Client: What surface of the target does this nanobody cover?

Consultant: The site is a patch of helices and neighbouring strands on EthD, the ethyl tert-butyl ether degradation protein from Actinomycetes. Every structure and every effect on binding here is computed rather than measured.

Client: The target sequence is: MYRLTVLYPPPADPDHFREYYVNTHLPLAAKLPGLRAMRYSLDVRAAGGGDSPYFAIFEGDFDSQDAMIAALSSDEGKAVNADVANYATGGAQVIHYAPVAGT

The starting nanobody, numbered sequentially rather than by an antibody scheme, is: QVQLVESGGGMVQPGGSLRLSCAASGFTFDIYVDSWVRRAPGKGPEWVSTIIGSEGTTYYADSVKGRFTISRDNAKNTLYLQMNSLKPEDTALYYCARRVILFFGPEPLEYWGQGTQVTVSS

Predicted complex (target, then binder):
């Protein structure tokens, strides 16, 4: 199992982000080939109670790193990538990793 | 400045072998999808092979399966195409292409080399 995580710093227009992300972007992301599961939050908080460096988080699960790359290379992946600029004015930080089960 | 430079082309008899190389330089991204594409005289571009990811998953056009092998040496930033059992119909200008996977780029970042000529003649 391989995980793609996107961290969104605060955007210029948070209300637009919330509306657009849920109604337009996430339906596009759901079409990614090989995406096994996805999760997100629009309520990301810093543990210290100050301003969070991130406004939102997305997680998507794939069978392998190569499955993730194939998804990103697809027409659906290109559409998702092109759409990010429509809401993520604070940028998007992408990381990817193979989670290890906690014990 | 990013650059892709192919080499290893030449003239060979049918049934012969060649190994093409594509040296990549100046790339600072994380994820690359690398391909070989060929253009025969008077024809449009034809996809040959693709290699993706750290696991090295490979894909081939039906016309080259079993004869060609794509590989990549990440330490040397070099893409290879081993071509065996060459046929006259493999005669073409062979390009390497690299696509960079971005989540918020303005347009798809795709880079091409200048090509290396392969001529298979009896």
């Amino acid at each position: 199992m391989y995980r793609l995580t996107v961290l969104y710093p605060p955007p210029a227009d948070p209300d637009h982000f919330r509306e657009y992300y849920v109604n337009t972007h996430l339906p596009l992301a759901a079409k990614l080939p090989g995406l096994r599961a996805m999760r997100y939050s629009l309520d990301v908080r810093a543990a210290g109670g100050g301003d969070s460096p991130y406004f939102a988080i997305f997680e998507g699960d794939f069978d392998s790193q190569d499955a993730m790359i194939a998804a990103l290379s697809s027409d659906e992946g290109k559409a998702v990538n092109a759409d990010v600029a429509n809401y993520a004015t604070g940028g998007a930080q992408v990381i990817h990793y193979a989670p290890v089960a906690g014990t | 400045q990013v650059q892709l430079v192919e080499s290893g082309g030449g003239m060979v008899q049918p049934g012969g072998s060649l190994r093409l190389s594509c040296a990549a330089s100046g790339f600072t991204f994380d994820i690359y999808v690398d391909s070989w594409v060929r253009r025969a005289p008077g024809k449009g571009p034809e996809w040959v092979s693709t290699i993706i990811g750290s696991e090295g998953t490979t894909y081939y056009a039906d016309s080259v399966k079993g004869r060609f092998t794509i590989s990549r040496d990440n330490a040397k930033n070099t893409l290879y195409l081993q071509m065996n059992s060459l046929k006259p119909e493999d005669t073409a200008l062979y390009y390497c292409a690299r696509r960079v996977i971005l989540f918020f780029g303005p347009e798809p970042l795709e880079y091409w080399g200048q090509g290396t000529q392969v001529t298979v003649s009896s």

Each step mutates the parent, the best nanobody so far. How do I52V in CDR2 and I101V in CDR3 fare together?

Consultant: The start has no reliable placement on the target, so neither isoleucine has assignable contacts. The pair ranks worse and is dropped. Its placement is also uncertain, leaving the result unexplained.

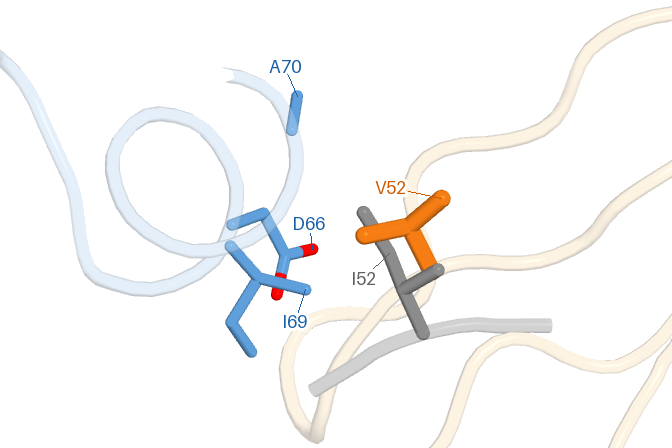
I52V with target D66, I69 and A70, showing the old side chain in gray, the new in orange and target residues in blue. These views use one predicted model apiece and draw its polar contacts as dashes; the description keeps to bonds found in a majority of the models.

Client: What about F29Y in CDR1?

Consultant: F29 likewise has no known partner. The ranking is about unchanged and the pose unresolved, so the parent stays.

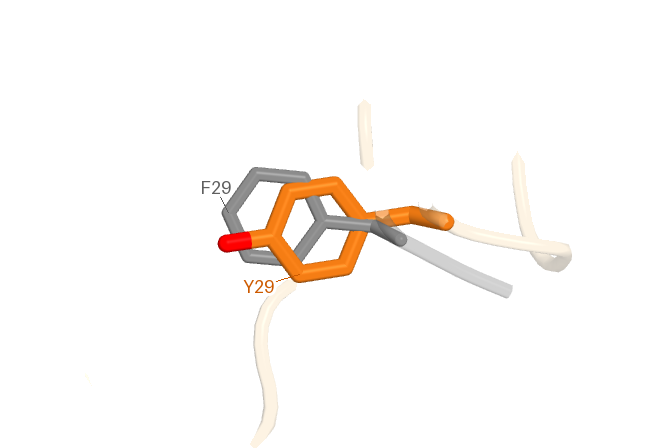
F29Y, with no target residue near enough to draw.

Client: And I31L, in the same loop?

Consultant: I31 has no contacts to go on either. This design ranks better and becomes the parent. A credible pose appears, with L31 against target M68, I69 and H96. Leucine branches farther from the backbone than isoleucine, which probably suits this largely hydrophobic spot.

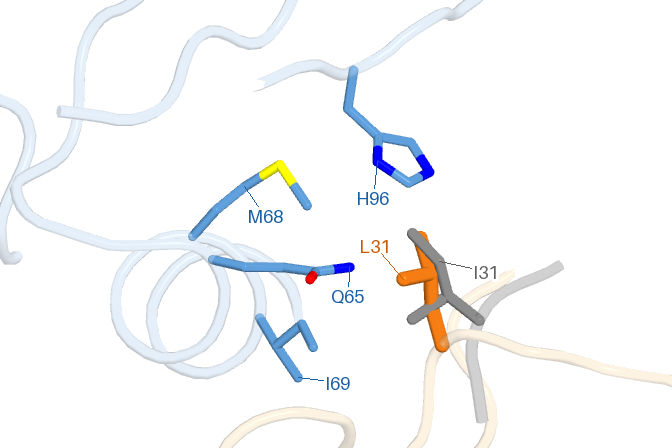
I31L with target Q65, M68, I69 and H96.

Client: What does I52M with G105A do?

Consultant: I52 rests on target D66, I69 and A70, while G105 in CDR3 makes a backbone hydrogen bond to target N81. The model finds binding less likely, so neither mutation stays. A105 keeps that bond and binder D30 gains one to target H96, but M52 loses I69. That loss may matter, though the mutations are not separated.

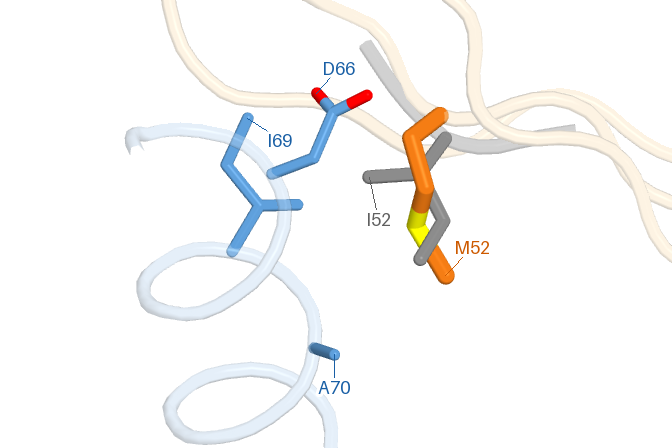
I52M with target D66, I69 and A70.

Client: How about E55Y in CDR2?

Consultant: E55 touches target D66 and makes a backbone hydrogen bond to it, bringing like charges close. The mutation ranks worse and is set aside. Y55 keeps both contacts without the repulsion, so the contacts do not explain the decline.

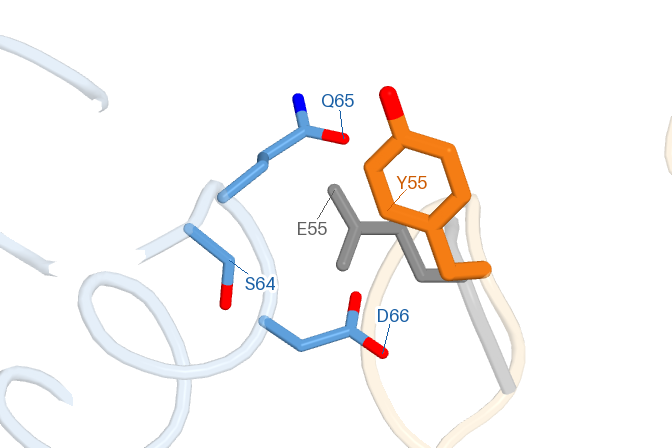
E55Y with target S64, Q65 and D66.

Client: And E55D?

Consultant: Starting from the same glutamate against target D66, this also ranks worse, and E55 stays. The pose becomes uncertain. A shorter side chain might hold its charge awkwardly near D66, but that is conjecture.

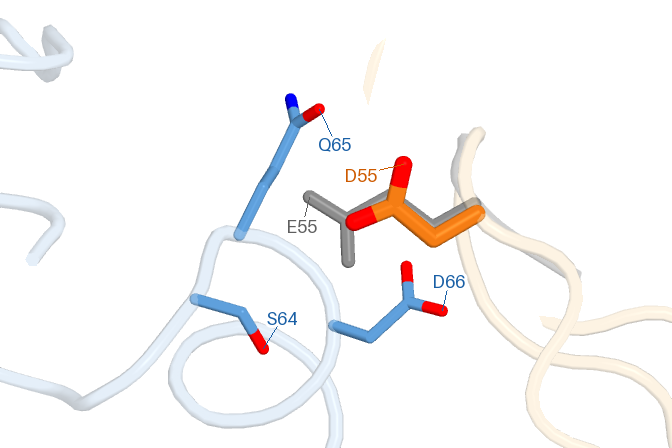
E55D with target S64, Q65 and D66.

Client: What happens with S54E next door?

Consultant: S54 hydrogen bonds to target Q65. The ranking hardly moves, so the parent stands. E54 only grazes target Q65 and D66, while binder D30 gains a hydrogen bond to target H96, perhaps offsetting the loss.

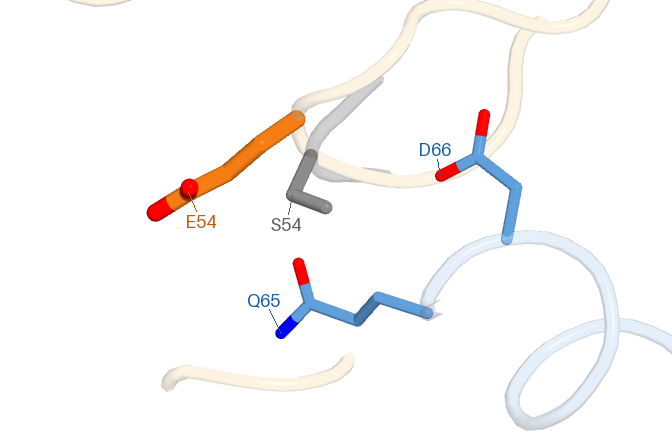
S54E with target Q65 and D66.

Client: And S54D together with F103D in CDR3?

Consultant: S54 has its bond to target Q65, and F103 lies against target L72 and V94. This design ranks far better and is the new parent. D54 sits against Q65, hydrogen bonds to it, and makes backbone bonds to target Q65 and D66. D103 makes side-chain and backbone bonds to target N81. Binder L102 takes over L72 and V94, and binder D30 bonds to target H96. The pair plausibly adds polar anchors while keeping the hydrophobic surface covered, but neither mutation can claim the credit alone.

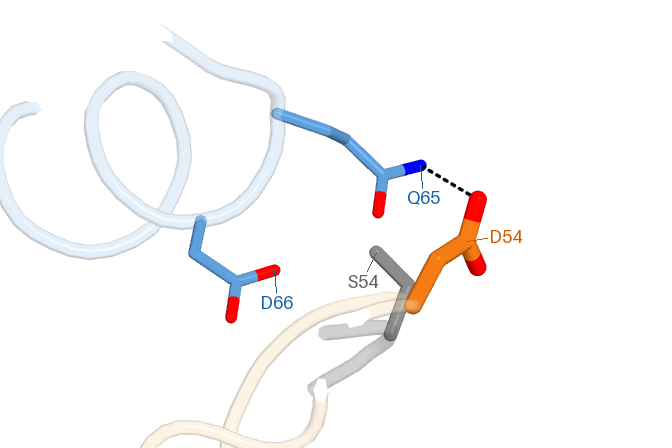
S54D with target Q65 and D66.

Client: How does F29Y fare on this parent?

Consultant: F29 has no consistent contact with the target. By the model, the variant is more likely to bind, and it carries forward. Y29 finds no lasting partner either, while binder L31 loses target M68 and I69, and binder L102 loses its backbone bond to target N81. The contacts do not account for the gain; an effect on loop shape is possible.

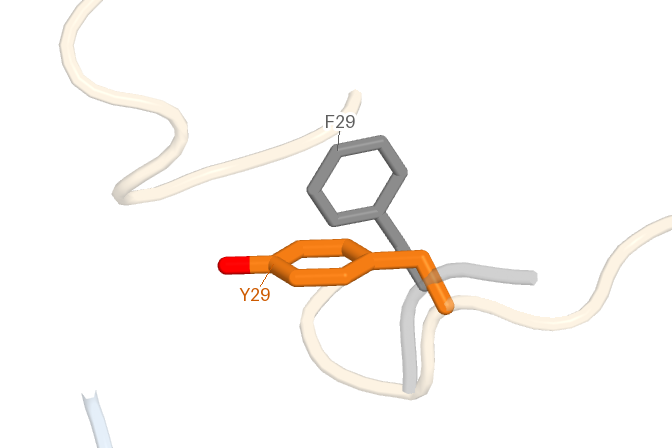
F29Y, with no target residue within drawing range.

Client: What about E55Y combined with I101L?

Consultant: E55 still touches target D66 and has its backbone bond, and I101 lies along target I69, L72 and S73. The combination ranks better and becomes the parent. Both new residues keep those contacts. Binder R99 now leans on S73 and L102 regains its bond to target N81, although binder I52 leaves D66. Since E55Y alone ranks worse on an earlier parent, leucine may be helping CDR3 settle, but the background has changed too.

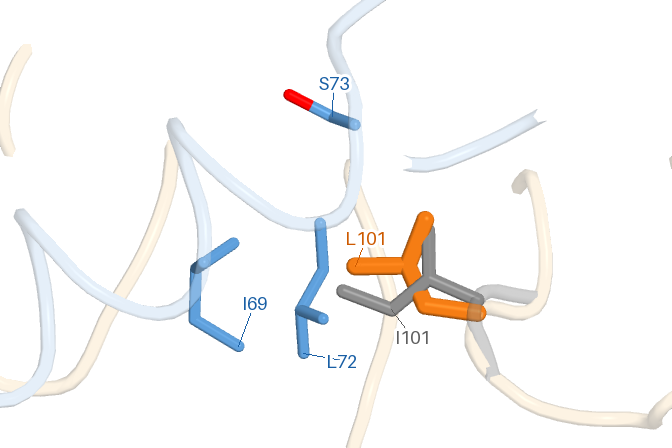
I101L with target I69, L72 and S73.

Client: And L31F with G56K?

Consultant: L31 touches target H96, and G56 in CDR2 makes a backbone hydrogen bond to target D66. Predicted binding becomes far less likely, so the parent stays. F31 reaches target M68, L72 and H96, and binder R99 meets target K78, but K56 loses D66. Binder D30 also loses its H96 bond, and D54 its hold on target Q65. Either larger residue could be displacing the loops.

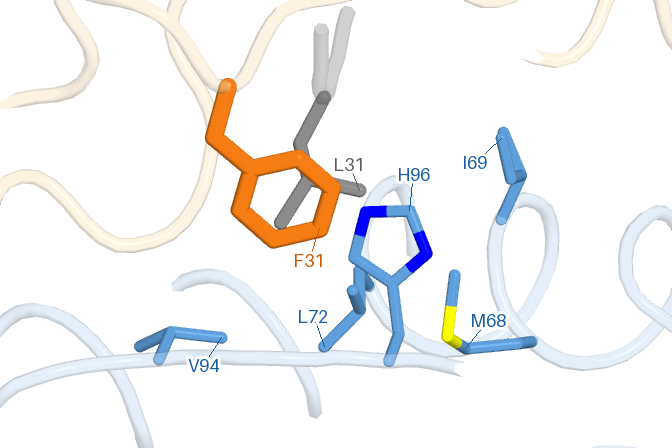
L31F with target M68, I69, L72, V94 and H96.

Client: What comes of G53D in CDR2 with P108E in CDR3?

Consultant: G53 only brushes target Q65, D66 and I69, and P108 has no regular partner. The result ranks far worse and is discarded. E108 forms a salt bridge with target K78, but D53 puts negative charge beside D66, and binder D54 loses its backbone bonds to Q65 and D66. Repulsion or crowding at CDR2 probably outweighs the bridge.

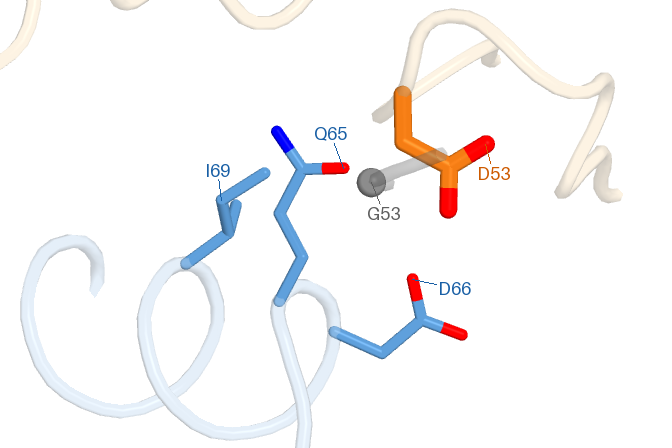
G53D with target Q65, D66 and I69.

Client: How about V33T in CDR1 with D54R?

Consultant: V33 skims target I69 and S73, while D54 rests on target Q65 and makes backbone bonds to Q65 and D66. This step ranks far worse, and neither mutation is kept. No dependable pose remains. Arginine may be too large for that turn despite its attraction to D66, though the polar threonine could also be responsible.

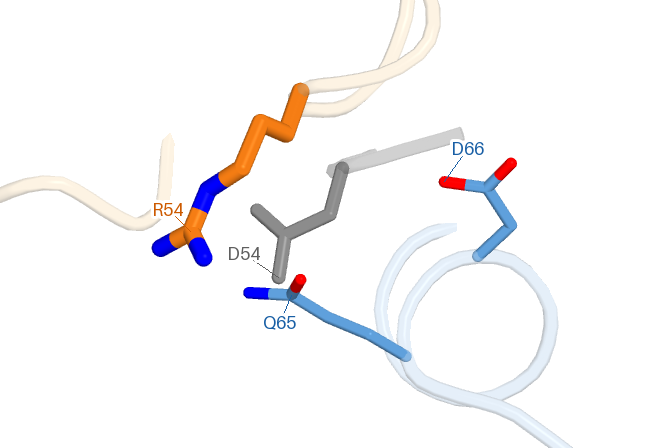
D54R with target Q65 and D66.

Client: And D103Q with F104N?

Consultant: Both old residues hydrogen bond to target N81, and F104 also covers target V84, A92 and V94. The model makes this pair far less likely to bind, so it is dropped. Q103 and N104 keep only glancing contacts. Despite some new packing elsewhere, binder L102 loses its bond to N81 and R99 leaves target S73. Losing both the aromatic cover and the N81 network is the likely cost.

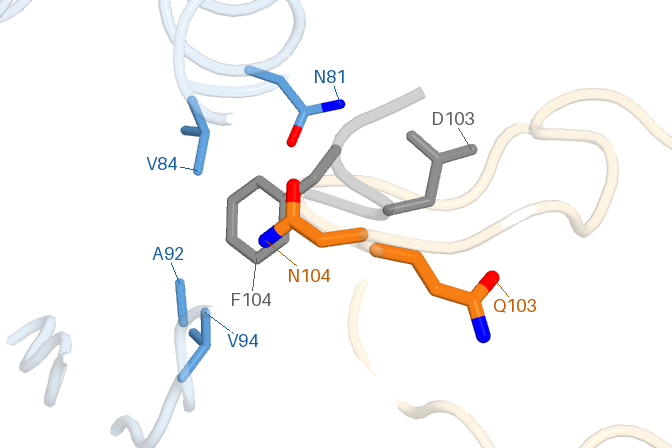
F104N and D103Q with target N81, V84, A92 and V94.

Client: What do D30H and I52Y do?

Consultant: D30 hydrogen bonds to target H96, and I52 sits on target I69 and A70. Together they rank far worse, leaving the parent in place. H30 loses its partner, and Y52 trades A70 for target D66. Binder D54 and Y55 lose their backbone bonds to D66, although D54 gains a bond to target Q65. The ring may push CDR2 out of position, and the missing H96 bond may add to that.

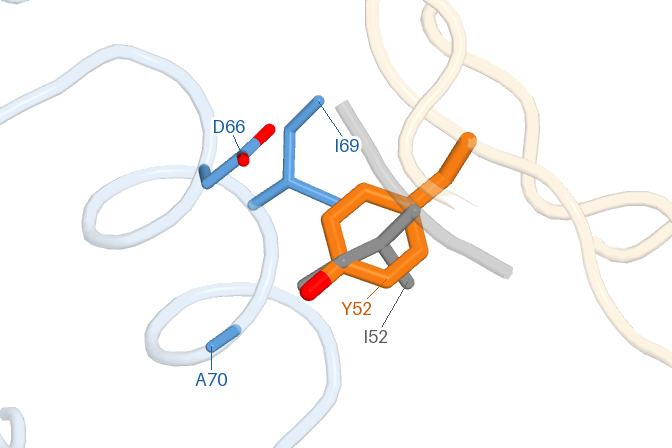
I52Y with target D66, I69 and A70.

Client: And L31Y by itself?

Consultant: L31 rests against target H96. The mutation ranks far worse and is not kept. The nanobody can no longer be placed reliably, suggesting that this spot does not accommodate an aromatic ring, which also fits the step containing L31F.

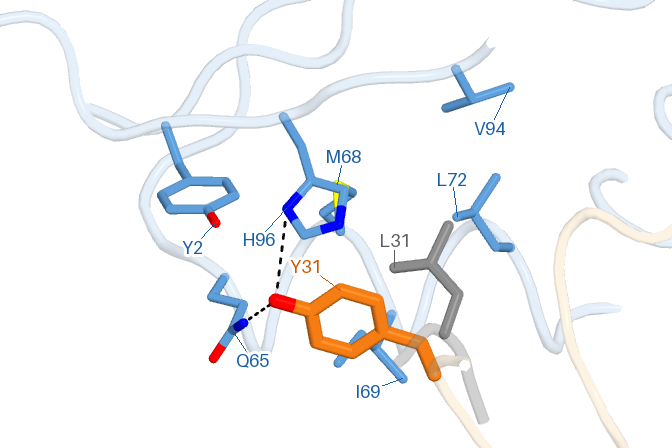
L31Y with target Y2, Q65, M68, I69, L72, V94 and H96.

Client: Which design is best overall?

Consultant: The one carrying F29Y, I31L, S54D, E55Y, I101L and F103D. It ranks far better than the start and has a confidently predicted interface. Its sequence is: QVQLVESGGGMVQPGGSLRLSCAASGFTYDLYVDSWVRRAPGKGPEWVSTIIGDYGTTYYADSVKGRFTISRDNAKNTLYLQMNSLKPEDTALYYCARRVLLDFGPEPLEYWGQGTQVTVSS

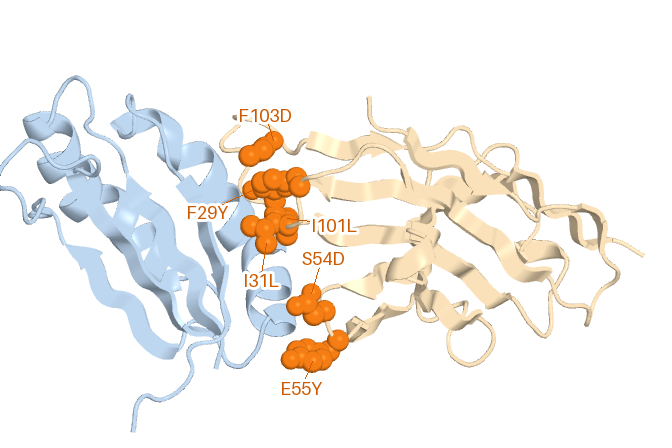
The whole final complex, with the target pale blue, the binder pale orange and side chains that differ from the start as orange spheres.

Client: So what does this target want from a binder?

Consultant: The predictions favor a hydrophobic centre flanked by hydrogen bonds. Aliphatic side chains at binder I52, L101 and L102 cover target L4, I69, A70, L72 and V94, while the binder's aromatic F104 covers target V84, A92 and V94.

On one flank, CDR2 residues 54 to 57 hold target Q65 and D66 mainly through backbone bonds, with a short aspartate at 54 and the T57 hydroxyl bonding to D66. On the other, CDR3 residues 102 to 105 bond to target N81, helped by the D103 side chain, and binder R99 bonds to the backbone of target S73. Beside target H96, the favored residues are a hydrogen-bonding aspartate at binder position 30 and leucine at 31.

The predictions disfavor aromatic rings at binder positions 31 and 52, charged replacements for G53 and G56, arginine at 54 and a small polar residue at 104. Most of those warnings come from paired mutations, so individual blame is uncertain. They also argue against gaining a salt bridge or extra packing at the expense of the backbone hydrogen bonds.